# Exploring a minibinder for interleukin-36 gamma

Our target was human interleukin-36 gamma: SMCKPITGTINDLNQQVWTLQGQNLVAVPRSDSVTPVTVAVITCKYPEALEQGRGDPIYLGIQNPEMCLYCEKVGEQPTLQLKEQKIMDLYGQPEPVKPFLFYRAKTGRTSTLESVAFPDWFIASSKRDQPIILTSELGKSYNTAFELNIND

The starting design was this minibinder of 75 residues: GAPPSPKQFYRYNLKVFLTILKQKYTWDKIRDTIKNAKDPGLKAEFERLYKEYQKTGDEEVLQALVDVFEKMAAQ

Predicted complex (target, then binder):
């Protein structure tokens, strides 16, 4: 049967929403002049091929335009990137597409989003108007907890 | 305030550079432009400026690095 991604919005605990500026995904304060991106989420069908206990493996994207988030090294640095990519094409692959996967670990009303390809690296926001990044530093400067306001 | 650690400093400089380029270019275009640069003079200049920028964070070096990237992308 056909499966569909769950959609909605996302904010950090400083009430910054995600918006697309060029090819940068940027955390900005919520306001009437800001149109948050619509995020899309779908769970990978093959959790048994991945590490247990780190959260639910999900593909994560945005809509209009349809793009997916993924992780790739630049030099020795894991980075968060966007690619024009249909999320359902990833979901439909016969094996997990690990660069595009994140472990969603839910704690209360928030989730962390850890790279499957680069363990201990997390999606994060920081100061206002800065790009959403991948970080291994879980300190005060980075916000790794997000509310996913999705209709499931 | 206090300067970042060397690791944090290199990471920050990379972020700044990529953020600037990603105002105009997709990551695929950026990666392919650097990987497939045909003019060896431009490629050598890019690599020199990239290393200098990573080390210093100097704004003039950053501008030169972006300018060289744009020449490579126009090849």
């Amino acid at each position: 049967s056909m499966c569909k991604p769950i959609t909605g919005t996302i904010n950090d605990l400083n009430q910054q929403v995600w918006t697309l500026q060029g090819q940068n995904l940027v955390a900005v304060p919520r306001s009437d002049s800001v149109t948050p991106v619509t995020v899309a989420v779908i769970t990978c069908k093959y959790p048994e091929a991945l590490e247990q206990g780190r959260g639910d493996p999900i593909y994560l994207g945005i809509q209009n335009p349809e793009m997916c988030l993924y992780c790739e090294k630049v030099g020795e640095q894991p980075t968060l990137q966007l690619k024009e990519q249909k999320i359902m094409d990833l979901y439909g692959q016969p094996e997990p597409v690990k660069p595009f996967l994140f472990y969603r670990a839910k704690t209360g009303r928030t989730s962390t989003l850890e790279s499957v390809a680069f363990p201990d690296w997390f999606i994060a926001s920081s100061k206002r108007d800065q790009p959403i990044i991948l970080t291994s530093e879980l300190g005060k400067s980075y916000n790794t907890a997000f509310e996913l306001n999705i209709n499931d | 305030g206090a300067p970042p650690s060397p690791k944090q400093f290199y990471r920050y400089n990379l972020k700044v550079f990529l953020t600037i380029l990603k105002q105009k270019y997709t990551w695929d275009k950026i990666r392919d432009t650097i990987k497939n640069a045909k003019d060896p003079g431009l490629k050598a200049e890019f690599e020199r400026l990239y290393k200098e920028y990573q080390k210093t964070g100097d704004e003039e070096v950053l501008q030169a690095l972006v300018d060289v990237f744009e020449k490579m992308a126009a090849q």

Every structure and outcome here was a computed prediction, not a laboratory measurement.

## Round 1: Thr26Lys

Let's begin in a binder loop, where Thr26 became a longer, positively charged lysine. The starting design had no reliable placement on the target, so the threonine's contacts were unknown. The predicted effect of Thr26Lys on binding was detrimental. The variant could not be placed reliably either, leaving no contacts to explain the result. The starting design remained the template, meaning the best design so far, on which each new replacement was made.

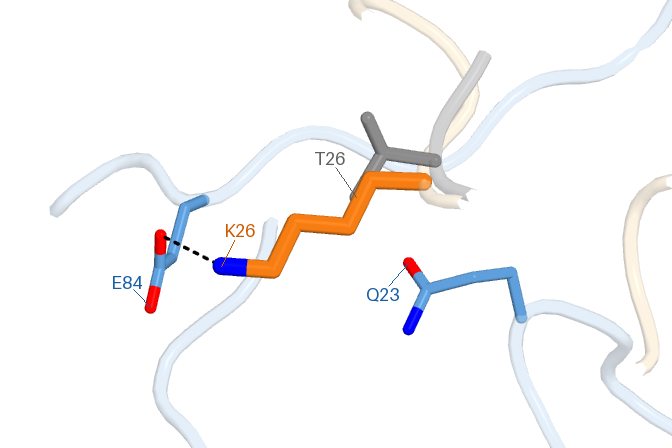
Thr26Lys near target Gln23 and Glu84, with the old side chain in gray, the new one in orange and the target's residues in blue. Throughout, dashed lines are the polar contacts of just the one model drawn; the text goes by what most predictions agree on, which may be fewer bonds.

## Round 2: Trp27Phe

Next door, in the binder's second helix, Trp27 also had no dependable contacts. Phenylalanine kept it aromatic, but with a smaller ring system and no hydrogen bond donor. Compared with the template, Trp27Phe was predicted to reduce affinity. The pose stayed uncertain, so we can only suspect that tryptophan's size or ring nitrogen mattered. Trp27 stayed.

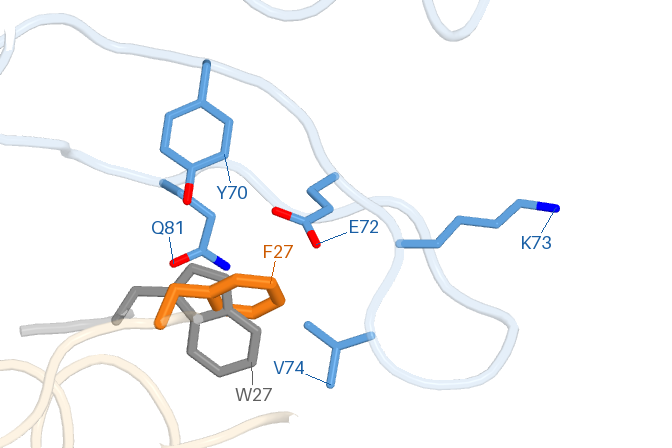
Trp27Phe with target Tyr70, Glu72, Val74 and Gln81.

## Round 3: Thr26His

Back in the loop, the binder's Thr26, its partners still unknown, became histidine, a polar ring. The prediction for Thr26His was a probable impairment, and no trustworthy pose emerged. With both lysine and histidine faring worse, perhaps the loop preferred a compact side chain, though no contacts supported that idea. The template kept its threonine.

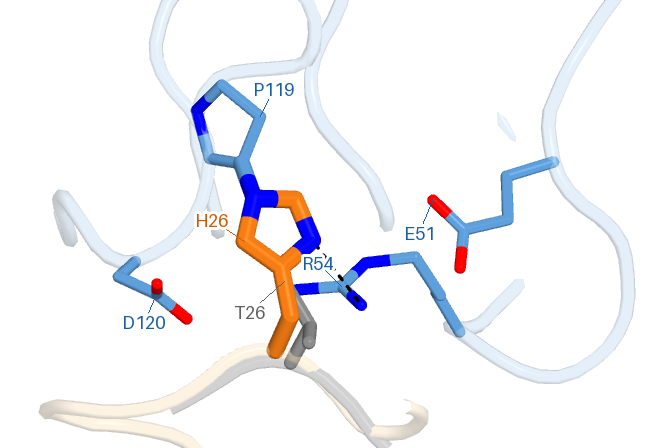
Thr26His, with the old binder laid onto the new pose, near target Glu51, Arg54, Pro119 and Asp120.

## Round 4: Arg11Trp, Thr19Met, Trp27Asn and Asp28Tyr

Here four replacements came together: Arg11Trp and Thr19Met in the binder's first helix, and Trp27Asn and Asp28Tyr in its second. None of the old residues had assignable contacts. The combined effect on predicted binding was detrimental. The set exchanged two charges for aromatic rings and removed an existing ring, but the binder still found no settled position, and no single change could be blamed. All four were dropped.

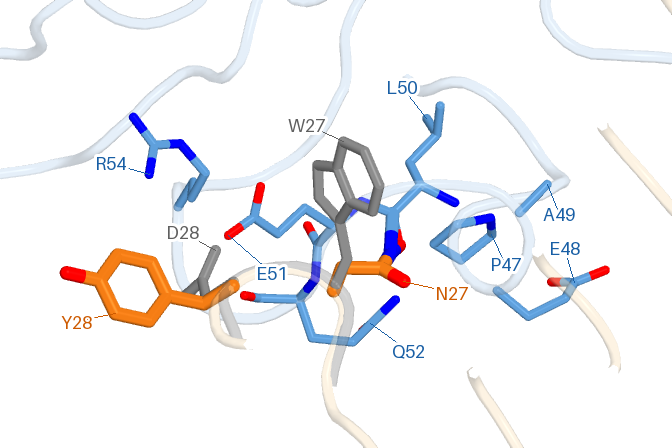
Trp27Asn and Asp28Tyr, with the old binder laid onto the new pose, beside target Pro47 through Gln52 and Arg54.

## Round 5: Thr19Gln

Now the binder's Thr19, still without known partners, changed alone to the longer, polar glutamine. Relative to the template, Thr19Gln was expected to lower affinity. The extra length may have been unwelcome, but the placement was too uncertain to tell. The template was unchanged.

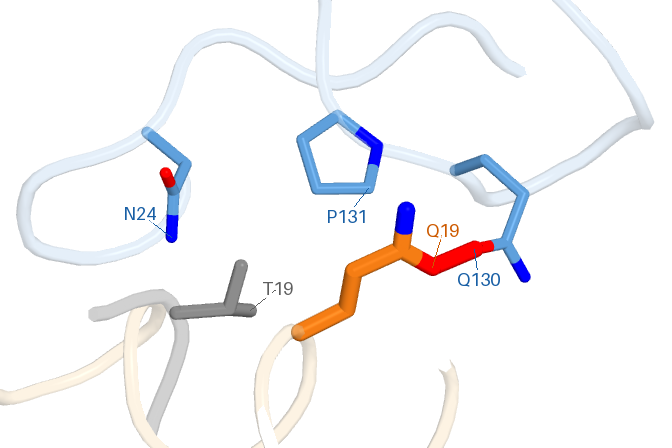
Thr19Gln with target Asn24, Gln130 and Pro131.

## Round 6: Arg11Ala

In the same helix, the binder's Arg11, whose contacts were likewise undefined, was cut back to alanine. Arg11Ala came out as a probable improvement in predicted binding. For the first time the binder had a credible pose, with Ala11 just grazing target Gln77. Since alanine offered so little contact, the likely benefit was the removal of a long, charged side chain that had hindered the helix's approach. This became the template.

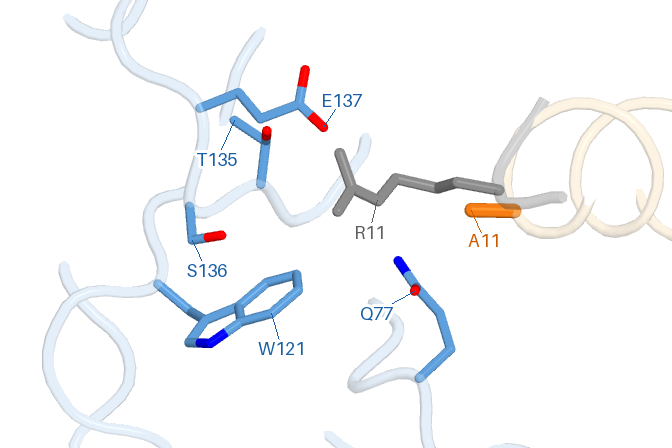
Arg11Ala with target Gln77, Trp121, Thr135, Ser136 and Glu137.

## Round 7: Gln23Leu

Toward the end of the first helix, the binder's Gln23 lightly brushed target Gln21, Gly22 and Asn24. It was replaced by leucine, similar in size but nonpolar. The effect on modelled binding was strongly detrimental, and the reliable pose disappeared. Leucine may have suited those polar neighbors poorly, although such faint contacts hardly explained so large a loss. Gln23 was retained.

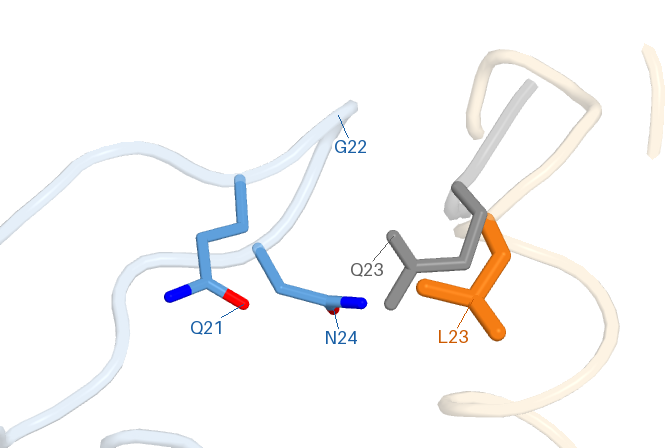
The binder's Gln23Leu beside target Gln21, Gly22 and Asn24.

## Round 8: Ala2Pro, Tyr10Ala, Lys15Gln and Gln54Leu

This round combined Ala2Pro in the binder's opening loop, Tyr10Ala and Lys15Gln in its first helix, and Gln54Leu in its third. Of the old residues, only Lys15 had steady contacts, hydrogen bonding to target Gln130 and resting against Pro131 and Ile133. Compared with the template, the set was predicted to enhance affinity greatly, and all four were carried forward.

The pose shifted. Pro2 lay against target Lys140 and made a backbone hydrogen bond to Ser141. Gln15 packed against target Thr79 and Ile133 and bonded to the backbone of Leu80, while Ala10 and Leu54 skimmed target Gln77. The binder's Pro3 gained a backbone bond to target Ser141, and its Pro4 settled against Ser141 and Tyr142. In exchange, binder Gln8 let go of target Glu137, and binder Lys22 lost a backbone bond with target Gln23. A stiffer loop and a well-placed amide plausibly helped, but we cannot divide the credit.

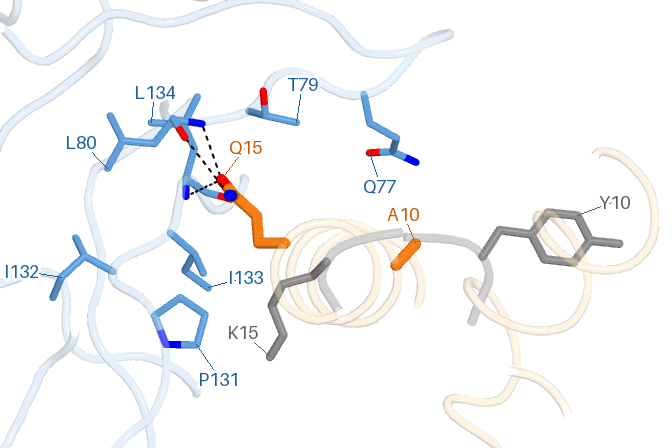
Lys15Gln and Tyr10Ala with target Gln77, Thr79, Leu80 and Pro131 through Leu134.

## Round 9: Leu14Ala

Leu14, in the binder's first helix, rested on target Val74, Gln77 and Thr79. Alanine removed most of that side chain. For predicted binding, Leu14Ala was a probable improvement. Ala14 kept only the Gln77 contact, but look at what happened elsewhere: binder Gln8 now packed against target Ser136, and binder Arg31 bonded to target Tyr70 and leaned on Glu72. Less bulk against these strands may have let the whole binder seat better. Ala14 joined the template.

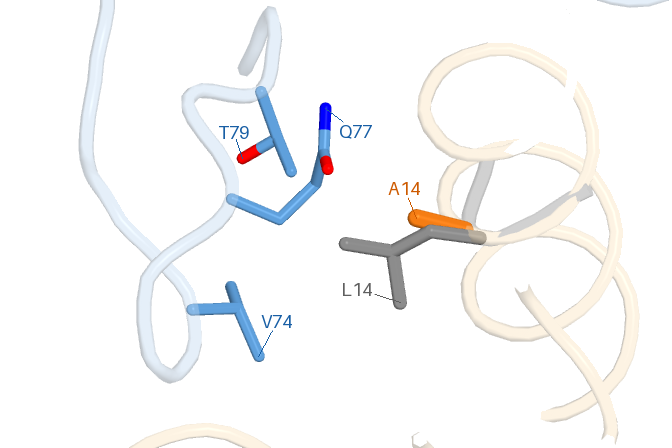
Leu14Ala with target Val74, Gln77 and Thr79.

## Round 10: Gln8Glu

Early in that helix, the binder's Gln8 hydrogen bonded to the backbone of target Ser136 and touched Ser136 and Tyr142. Glutamate offered the same shape with a negative charge. Against the template, Gln8Glu was predicted to leave affinity about the same.

Glu8 stayed against target Tyr142 but bonded to the side chain and backbone of Ser141 instead. Binder Lys22 lost its packing against target Asn24, and binder Arg31 its bond to Tyr70. Gains and losses apparently balanced, and the template kept Gln8.

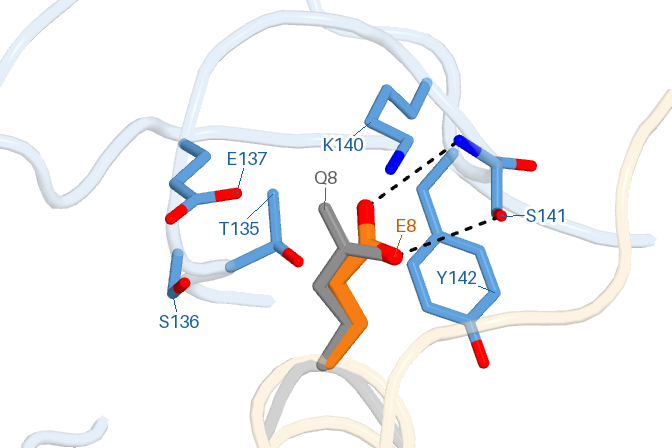
Gln8Glu with target Ser136, Glu137, Ser141 and Tyr142.

## Round 11: Tyr12Ile

One turn along, the binder's Tyr12 lay among target Ser126, Gln130, Ile133 and Tyr142, with a hydrogen bond to Gln130. It became the shorter, branched isoleucine. The computed verdict on Tyr12Ile was a probable impairment.

Ile12 reached only target Tyr142. Binder Ser5 gained bonds and packing with target Glu137, but Pro2 and Pro3 lost their hold on the target's Lys140 and Ser141. Tyrosine's broad ring and hydroxyl seemed better suited to this partly polar patch, and it stayed.

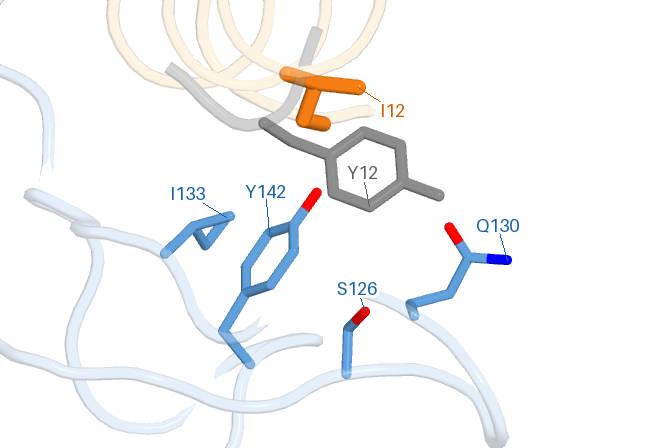
Tyr12Ile with target Ser126, Gln130, Ile133 and Tyr142.

## Round 12: Gln15Ile

In the template, binder Gln15 bonded to the backbone of target Leu80 and packed against Pro131 and Ile133. It too was exchanged for isoleucine. The predicted effect on binding was severely detrimental.

Ile15 kept the packing, but its side chain could not make the hydrogen bond. The binder's opening prolines also lost their bonds to target Ser141 and their contact with Tyr142, while new contacts appeared at target Glu137 and Asn24. A reasonable inference is that the amide, by bonding to a target strand, held the helix in register. Gln15 remained.

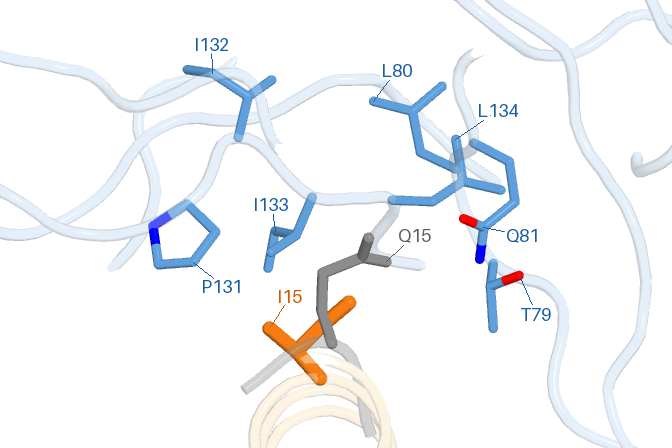
Gln15Ile with target Thr79, Leu80, Pro131 and Ile133.

## Round 13: Val16Trp

The neighboring binder residue, Val16, made only glancing contact with target Gln130 and Pro131. It became the much larger tryptophan. In the prediction, Val16Trp was probably a wash. Trp16 packed against target Pro131, but the binder's Gln8, Tyr12 and Lys22 lost packing with target Ser136, Ser126 and Asn24, respectively. There seemed to be room for bulk here without any net reward, so the template kept valine.

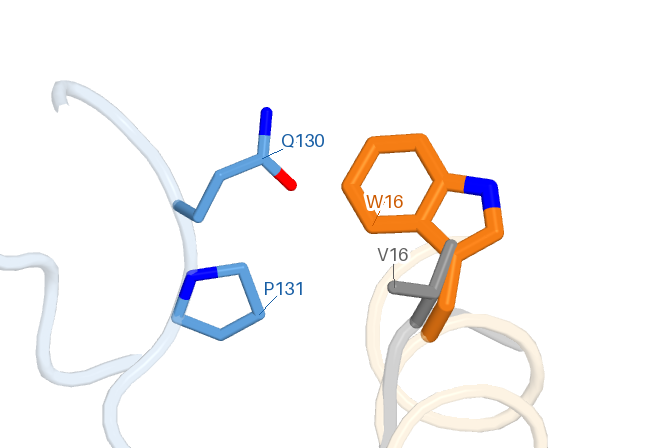
Val16Trp with target Gln130 and Pro131.

## Round 14: Ala10His

Ala10, in the binder's first helix, scarcely reached target Gln77. Histidine put a polar ring in its place. Compared with the template, Ala10His was predicted to reduce affinity sharply.

His10 still only brushed Gln77, so the local contacts did not explain the drop. Farther away, binder Lys7 and Gln8 met target Glu137, and Gln8 bonded to Ser141, while Pro2 and Pro3 lost their contacts with that target loop. Perhaps a ring here disturbed the helix's seating, which would also fit the earlier gain when tyrosine left alongside other changes. Ala10 stayed.

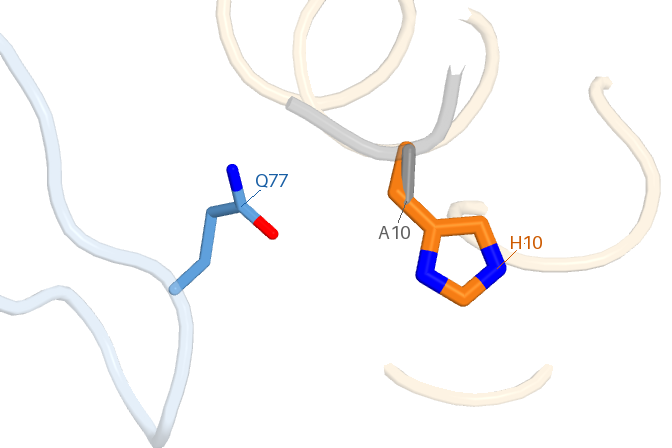
Ala10His with target Gln77.

## Round 15: Thr19Ala

We return to the binder's Thr19, which now packed against target Asn24 and bonded to it through its own backbone. This time it became alanine. The effect of Thr19Ala on computed binding was favorable. Ala19 preserved the backbone bond and packed against target Pro131 instead. A small side chain that favors helices probably fitted better here, consistent with the longer glutamine's earlier setback. The replacement entered the template.

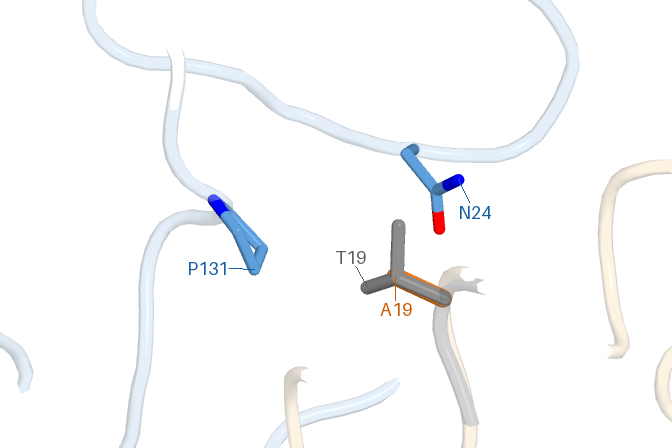
Thr19Ala with target Asn24 and Pro131.

## Round 16: Pro4Trp

In the binder's opening loop, Pro4 sat against target Ser141 and Tyr142. Tryptophan brought more surface and a freer backbone. Pro4Trp was modelled as a probable impairment.

Trp4 packed against target Lys127 and Tyr142 and bonded to Ser141, and the binder's Ser5, Gln8 and Ala11 gained contacts too. Yet Pro2 and Pro3 lost their backbone bonds to target Ser141, and Pro2 left Lys140. The loop's shape likely mattered more than the added contacts. Pro4 was kept.

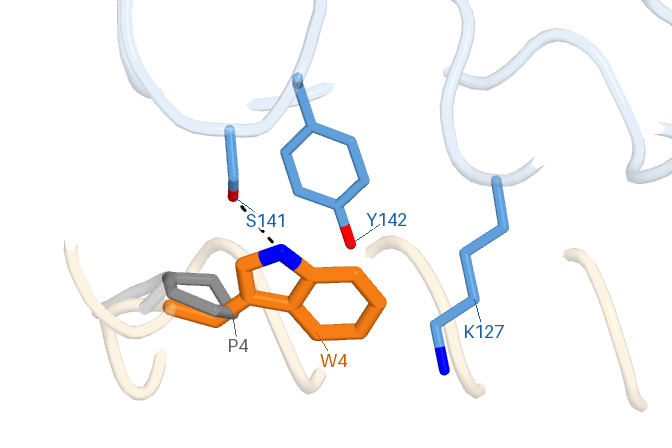
Pro4Trp with target Lys127, Ser141 and Tyr142.

## The resulting design

The best design overall came from round 15 and carried Ala2Pro, Tyr10Ala, Arg11Ala, Leu14Ala, Lys15Gln, Thr19Ala and Gln54Leu. It was predicted to bind far better than the start, with a confidently modelled interface.

Here is its sequence: GPPPSPKQFAAYNAQVFLAILKQKYTWDKIRDTIKNAKDPGLKAEFERLYKEYLKTGDEEVLQALVDVFEKMAAQ

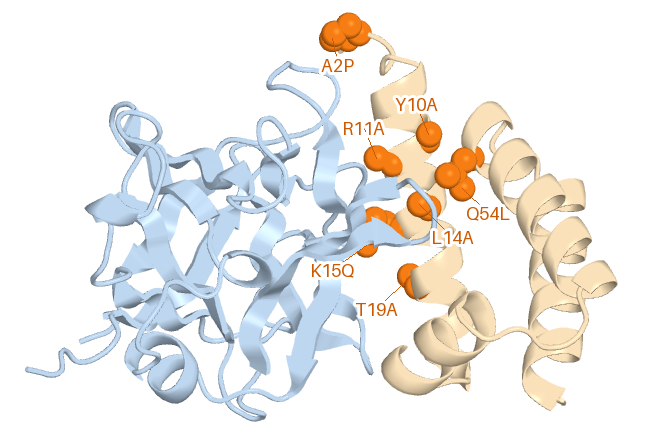
The whole final complex, with the target in pale blue, the binder in pale orange and the side chains that differ from the start as orange spheres.

## What this target wants from a binder

So what did the predictions favor? At the center of the binder's first helix, they favored side chains that both packed and hydrogen bonded: glutamine at 15, reaching the backbone of target Leu80, and tyrosine at 12, bonding to target Gln130 while covering Ile133 and Tyr142. Around these they favored alanine: at 11 against target Trp121, at 10 and 14 near Gln77, and at 19 against Pro131.

At one end of the interface, they favored prolines at binder positions 2 to 4, lying along target Lys140 to Tyr142. At the other, binder Lys22 met target Gln23, Asn24 and Gln81, while binder Trp27 and Arg31 engaged target Tyr70 and Glu72, with a salt bridge from the arginine to the glutamate. The binder's Leu18, Tyr50 and Leu54 covered target Thr79, Val74 and Gln77, respectively, although none of those three was varied alone.

Glutamate at binder position 8 and tryptophan at 16 were tolerated without benefit. The predictions argued against larger side chains at the alanine positions, purely nonpolar replacements at 12, 15 and 23, and, with less structural evidence, the changes tried at 26 and 27. They also repeatedly disfavored variants that lost the opening loop's backbone bonds to target Ser141, even when new contacts formed elsewhere.